# Design review: a minibinder against a bacterial nucleotidyltransferase domain-containing protein

A phenylalanine sits among charged side chains on a helix of the target, a bacterial nucleotidyltransferase domain-containing protein. Further along the same surface, leucines are interspersed with lysines, so the site presents both hydrocarbon and charge.

Target sequence: MARDQVPKSVKREVRKLIKALESEKIRVERVILFGSYAKGEQRRYSDIDVAIVSPDFTGIRFEDNRRLLKVKLLLNSRIETHPYTPEDFADSPFVRDEILEYGIEIV

The starting design is a helical minibinder of 73 residues: QKYNFSPEEYIKYIKYFLKELGVDDELIKKVENLAKKRKYSDGESFLKELDKIKKDNPDFSANELIELYLKQQ

This is the structural model for those sequences.
């Protein structure tokens, strides 16, 4: 479990995102906060970078990002979403070197 | 992992996507005309620009996103 250094407001925004994803039939397998917020380097306007792993993503960036934008229009959220299939998540050097190295698992 | 759309496919895709989001037909037509003029076939760049606007303006509706997108072009 990640240490409780993640602001409660960020956790709340991520949980809202998860509920919205599930309501749009995108099953959430894993959610990992990464980037500046995970490293404790965030500023007031820093992106909230969130990797989302779902077997319901296609791995086609256009299709997955289209669905994510639709979901984000239901929310007042600044979250920068990064979709992954489970297979792409397992095979990505960026995941290994950044997300898993410095990320904080929320779900 | 990325698809290259033909110009015709790109225009069709944009119209369906914007209608799905509930964007006004007037704004959809403006985006369609811009896409025809530019002959772009990169739907990913379009989505990235909209995503950036939404991130910077978290309370924007779909119409407001498209209005600002058009203004920036």
């Amino acid at each position: 479990m990640a240490r409780d250094q993640v602001p409660k407001s960020v956790k709340r925004e991520v949980r809202k995102l998860i509920k919205a994803l599930e309501s749009e039939k995108i099953r959430v397998e894993r959610v990992i906060l990464f980037g500046s917020y995970a490293k404790g380097e965030q500023r007031r306007y820093s992106d909230i970078d969130v990797a989302i792993v779902s077997p319901d993503f296609t791995g086609i960036r256009f299709e997955d990002n289209r669905r994510l934008l639709k979901v984000k229009l239901l929310l007042n959220s600044r979250i920068e979403t990064h979709p992954y299939t489970p297979e792409d998540f397992a095979d990505s050097p960026f995941v290994r070197d950044e997300i898993l190295e410095y990320g904080i698992e929320i779900v | 992992q990325k698809y290259n759309f033909s110009p015709e496919e790109y225009i069709k895709y944009i119209k369906y996507f914007l209608k799905e989001l509930g964007v006004d037909d007037e704004l959809i037509k403006k985006v369609e005309n811009l896409a025809k003029k530019r002959k772009y076939s990169d739907g990913e760049s379009f989505l990235k620009e909209l995503d950036k606007i939404k991130k910077d303006n978290p309370d924007f509706s779909a119409n407001e996103l498209i209005e600002l997108y058009l203004k920036q072009q």

At the outset, the binder meets the target mainly through its first and third helices. Binder Phe5, Tyr13 and Leu47 lie against that phenylalanine, target Phe62, while binder Phe17, Leu21, Leu50 and Leu65 cover the area around target Leu69 and Leu73. All structures and effects on binding described here are computed, with none measured in the laboratory. Each round mutates the working design, meaning the best one so far, and is judged against it.

## 1. Asp51→Arg

Asp51, in the binder's third helix, forms a salt bridge with target Lys72 but also lies near the like charge of target Glu80. This mutation reverses its charge.

Predicted affinity is lower, and Asp51 stays. The variant cannot be placed reliably on the target, so its contacts are unknown. Arginine probably turns an attraction to Lys72 into a repulsion, outweighing anything Glu80 could offer.

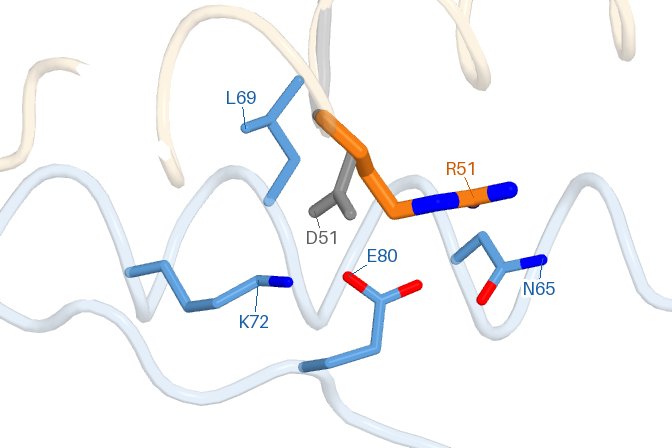
Asp51→Arg overlaid on the earlier design's pose, with the old side chain in gray, the new one in orange, and target Asn65, Leu69, Lys72 and Glu80 in blue. These views use one predicted model apiece and draw its polar contacts as dashes; a bond that most other predictions lack is treated as absent in the text.

## 2. Glu44→Met

Also in the third helix, binder Glu44 rests against target Arg61 without forming a salt bridge. Methionine offers similar reach and no charge.

The mutation gives higher predicted affinity and enters the working design. Met44 keeps the Arg61 contact and extends to target Phe62 and Asn65, while binder Leu65 picks up target Leu69. A flexible, nonpolar chain likely suits the edge of the aromatic ring better than a carboxylate, which is costly to remove from water.

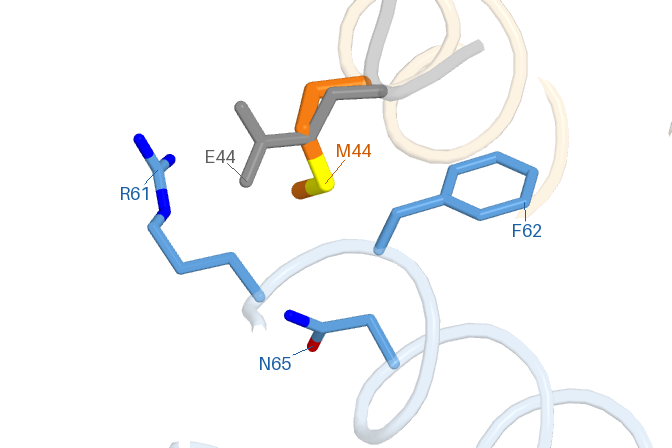
Glu44→Met beside target Arg61, Phe62 and Asn65.

## 3. Asn4→His

Asn4 lies in the binder's opening loop and has no lasting contact with the target. Histidine replaces its amide with a ring.

Predicted affinity is far lower, so the mutation is dropped. No dependable bound arrangement emerges, and the contacts do not explain the loss. An indirect effect is possible, since the neighboring Tyr3 and Phe5 both touch the target in the starting design.

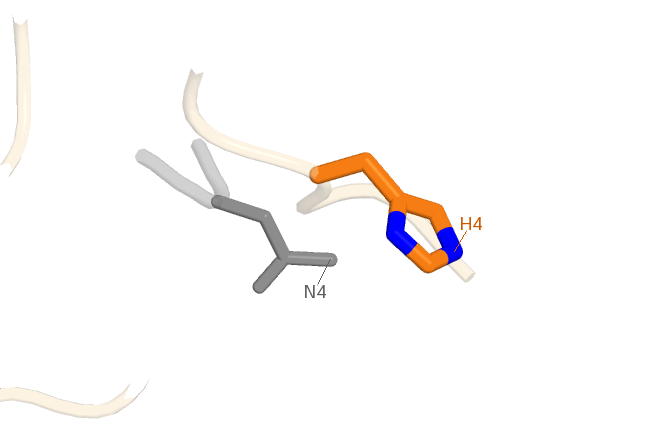
Asn4→His overlaid on the earlier design's pose, with no target residue near enough to draw.

## 4. Phe60→Tyr

Binder Phe60, in the loop before the fourth helix, only grazes target Leu73. Tyrosine adds a hydroxyl to its ring.

The result is much lower predicted affinity, and Phe60 is retained. How the variant would sit on the target is uncertain. The ring may serve the binder's own packing, where a hydroxyl could be hard to accommodate, but this is conjecture.

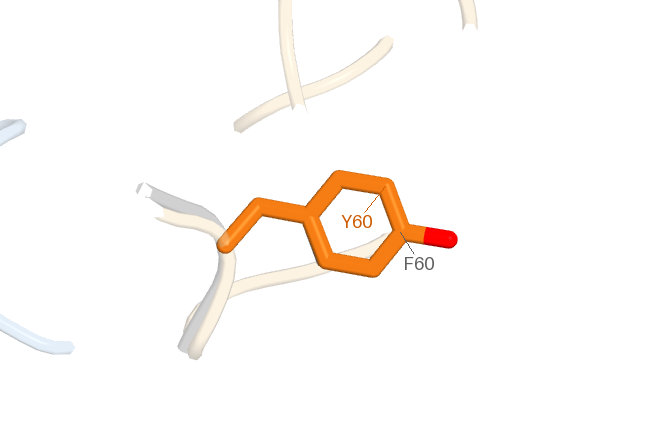
Phe60→Tyr, with no target residue within drawing distance.

## 5. Tyr13→Arg

In the first helix, binder Tyr13 lies against target Phe62 and hydrogen-bonds to target Glu63. Arginine trades the ring for a long, positively charged chain.

Predicted affinity is higher, and Arg13 joins Met44 in the working design. It still touches Phe62 and now forms a salt bridge with Glu63. Elsewhere, binder Phe5 gains target Ile60 and binder Ile14 gains Phe62, while binder Lys54 loses its hydrogen bond to the backbone of target Leu75 and binder Leu65 leaves target Leu69. The likely advantage is that arginine can cover the ring and pair with the adjacent acid at once.

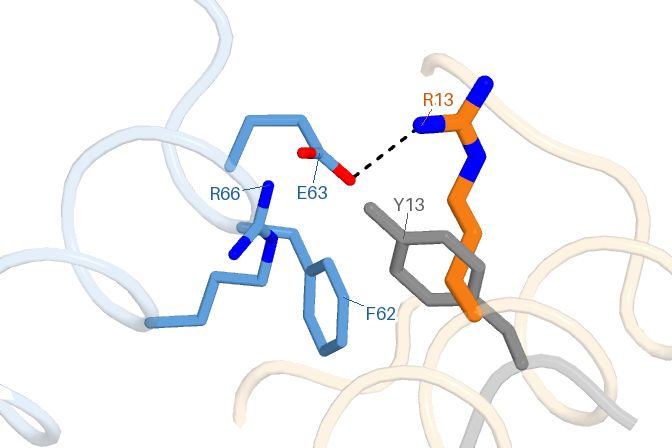
Tyr13→Arg with target Phe62, Glu63 and Arg66.

## 6. Asn4→His

The loop mutation is now made in a binder carrying Arg13. Asn4 again has no persistent partner on the target.

This time predicted affinity is about the same, and the working design keeps asparagine. Histidine finds no stable contact either. The contrast with round 3 suggests that the earlier loss depends on the surrounding sequence, or reflects a less secure prediction for that design.

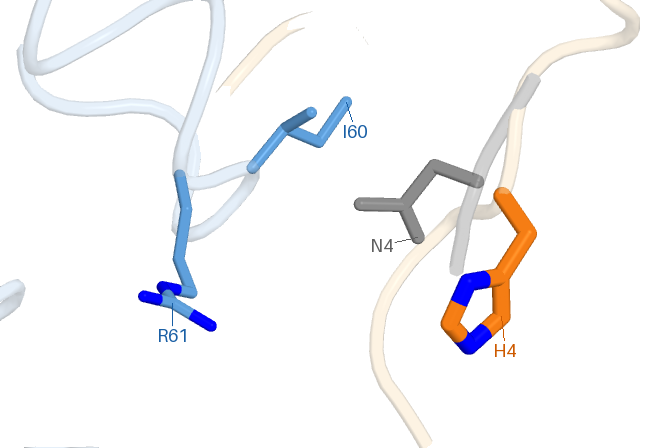
Asn4→His near target Ile60 and Arg61.

## 7. Leu21→Gln

Binder Leu21, late in the first helix, nestles against target Lys70 and Leu73. Glutamine is of comparable size but ends in a polar amide.

Predicted affinity comes out far lower, and leucine remains. Gln21 still reaches Leu73 but loses Lys70, which binder Phe17 now touches. A lysine has a long hydrocarbon stem beneath its charge, and together with Leu73 that stem probably forms a greasy patch poorly matched to an amide.

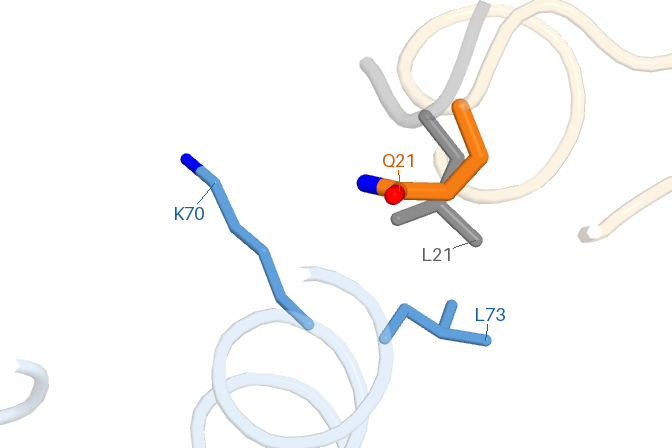
Leu21→Gln next to target Lys70 and Leu73.

## 8. Phe17→Met/Ala62→Asn

Binder Phe17, in the first helix, contacts target Arg66 and Leu69. Binder Ala62, in the fourth, makes no consistent contact.

Together the mutations yield higher predicted affinity, and both are carried forward. Met17 lies along target Arg66 and Lys70, while Asn62 merely brushes target Leu73. Binder Leu21 gains target Leu74, and binder Leu47 gains Leu69. On the other hand, binder Glu20 loses its salt bridge to Arg66, and binder Arg13 now lies near that same positive charge. A flexible methionine may let the neighboring leucines settle closer, although this round cannot apportion credit between the mutations.

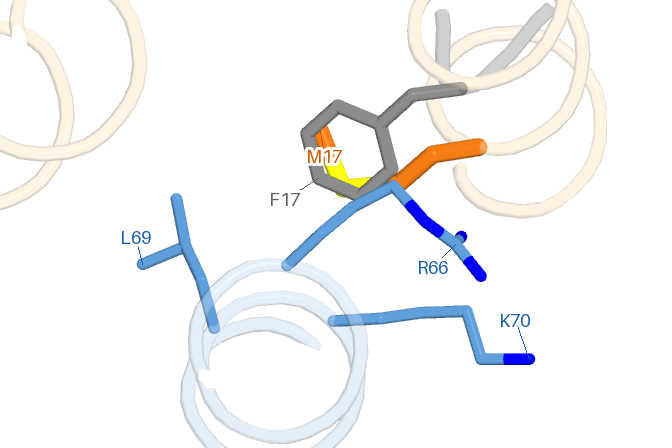
Phe17→Met among target Arg66, Leu69 and Lys70.

## 9. Asn4→His

With Met17 and Asn62 in the binder, histidine again replaces Asn4, which still has no regular contact with the target.

There is no appreciable change in predicted affinity, and the mutation is not adopted. His4 also fails to engage the target, consistent with a side chain that contributes nothing directly to the interface.

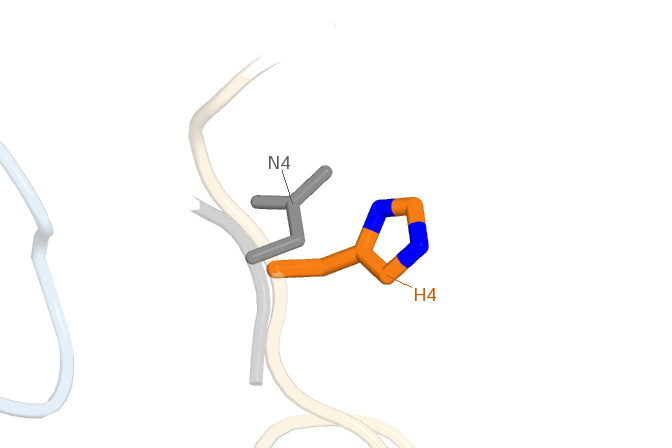
Asn4→His, with no target residue close enough to appear.

## 10. Met17→Phe

Binder Met17 rests on target Arg66 and Lys70. This mutation restores the original phenylalanine while leaving binder Asn62 in place.

Far lower predicted affinity follows, so Met17 stays. The binder adopts a different pose, in which Phe17 meets target Phe62, Asn65, Arg66 and Leu69. Touching more residues evidently need not mean a better fit, and the rigid ring may be incompatible with the seating that methionine allows. This comparison isolates the value of Met17 in the present sequence, while the contribution of Asn62 remains unresolved.

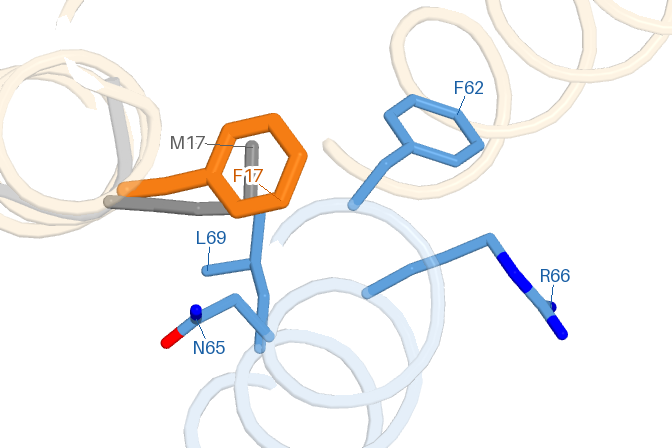
Met17→Phe with target Phe62, Asn65, Arg66 and Leu69, the old binder overlaid on the new pose.

## 11. Leu34→Val

Leu34 belongs to the binder's second helix and has no sustained contact with the target. Valine is shorter and branches nearer the backbone.

Predicted affinity is essentially unchanged, and Leu34 is kept. Val34 likewise stays out of the interface. Valine is generally less favorable in helices, but any such cost does not show in this outcome.

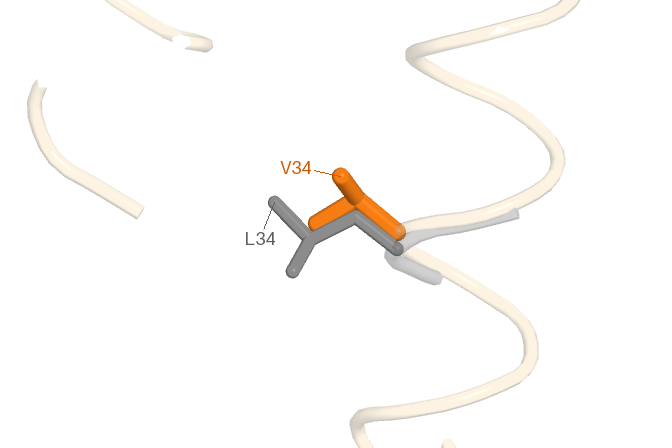
Leu34→Val, with no target residue in drawing range.

## 12. Glu8→Asp/Asp42→Ser

Binder Glu8 is in the first helix and Asp42 is in the loop before the third. Neither holds a contact with the target.

The pair leaves predicted affinity about where it was, and neither mutation is retained. Asp8 has no target partner, and Ser42 only skims target Phe62. Both changes are probably too peripheral to matter, though opposing effects could cancel.

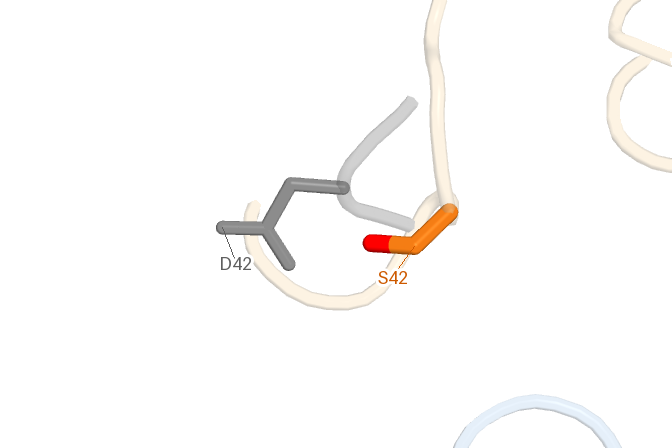
Asp42→Ser from the paired mutation, with no target residue near enough to show.

## 13. Asp42→Ser

Here the binder's Asp42, with no settled target contact, becomes serine on its own.

Predicted affinity again holds level, so aspartate stays. Ser42 makes the same glancing contact with target Phe62, apparently too slight to help. This argues against cancellation in round 12 and suggests that Glu8→Asp is also close to neutral.

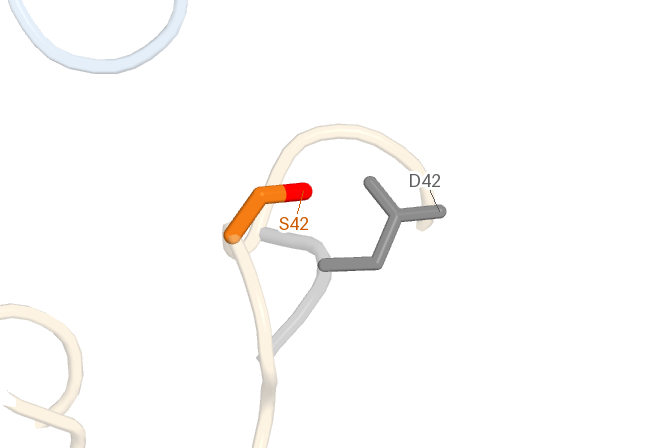
Asp42→Ser alone, with no target residue close enough to draw.

## 14. Lys48→Ser

Binder Lys48, in the third helix, lies near the like charge of target Arg61 in the starting design, but has no stable contact in the working design. Serine shortens it and removes the charge.

The mutation makes little difference to predicted affinity and is set aside. Ser48 gains no contact, and there is presumably little repulsion left to relieve.

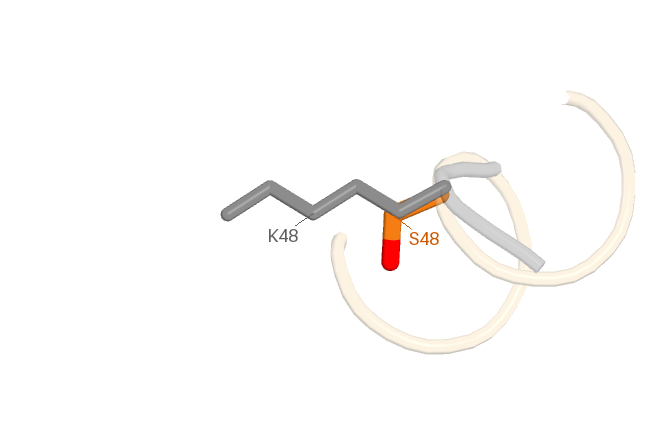
Lys48→Ser, with no target residue near enough to include.

## 15. Tyr3→Phe

In the opening loop, binder Tyr3 leans on target Ile60. Phenylalanine keeps the ring and removes the hydroxyl.

The two designs have similar predicted affinity, and Tyr3 remains. Phe3 preserves the Ile60 contact, which suggests that the ring makes this interaction and the hydroxyl adds little.

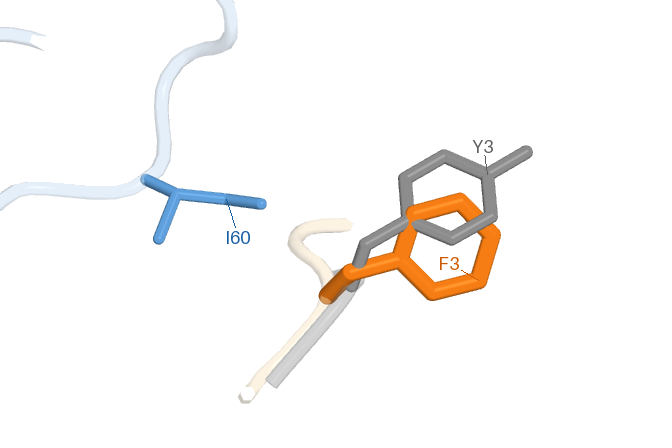
Tyr3→Phe beside target Ile60.

## 16. Arg13→Asn

Binder Arg13 lies against target Phe62 and Glu63, forms a salt bridge with the latter, and sits near positively charged target Arg66. Asparagine is shorter and neutral.

Predicted affinity is lower, and arginine is kept. Asn13 hydrogen-bonds to Glu63 but gives up both the salt bridge and the packing, and binder Asp51 loses contact with target Leu69. Those losses seem to outweigh any relief of repulsion from Arg66. Tyrosine and asparagine can each hydrogen-bond here, but of the three residues only arginine combines ring contact with a complementary charge.

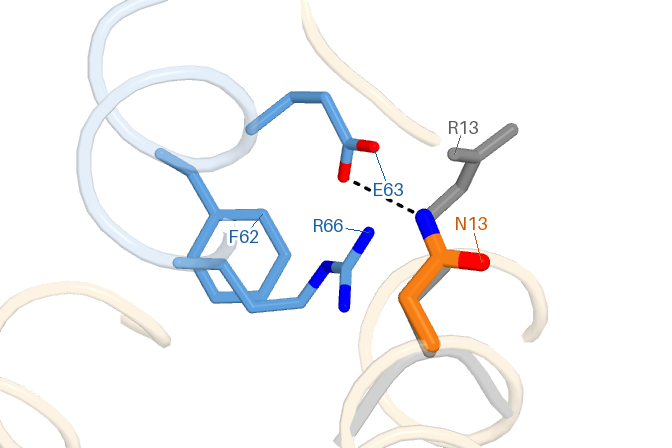
Arg13→Asn with target Phe62, Glu63 and Arg66.

## The final design and what the target wants

The best design is the one reached in round 8, carrying Tyr13→Arg/Phe17→Met/Glu44→Met/Ala62→Asn. Its predicted affinity is far higher than that of the starting design, and its interface is modelled with confidence.

Final sequence: QKYNFSPEEYIKRIKYMLKELGVDDELIKKVENLAKKRKYSDGMSFLKELDKIKKDNPDFSNNELIELYLKQQ

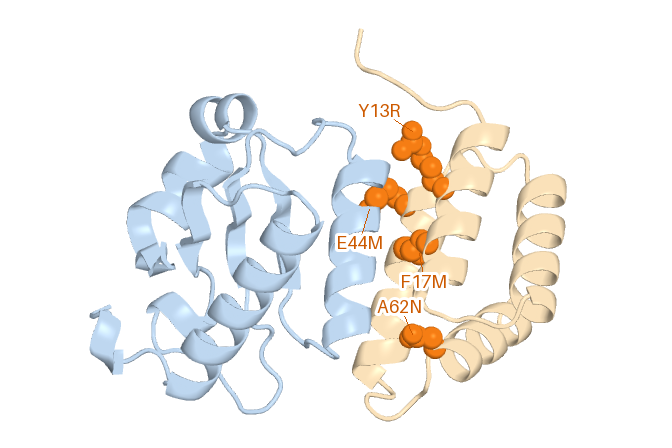
The whole final complex, with the target in pale blue, the binder in pale orange and the side chains that differ from the start as orange spheres.

The predictions favor surrounding target Phe62 with nonpolar surface, supplied by binder Phe5, Tyr10, Ile14, Met44 and Leu47. Of these, only position 44 is tested, and methionine is preferred to glutamate. At binder position 13, they favor a long, positive side chain that reaches both the ring and target Glu63.

Along target Arg66, Lys70, Leu73 and Leu74, they favor flexible methionine at binder position 17 and hydrophobic leucine at 21. Binder Asp51 supplies an acid for target Lys72. Further salt bridges, from binder Glu20 to target Lys70 and from binder Lys55 to target Asp47, are modelled but untested.

The mutations tried at binder positions 3, 4, 8, 34, 42 and 48 bring no predicted gain. The predictions argue against arginine at binder position 51, a polar amide at 13 or 21, tyrosine at 60, and a return to phenylalanine at 17.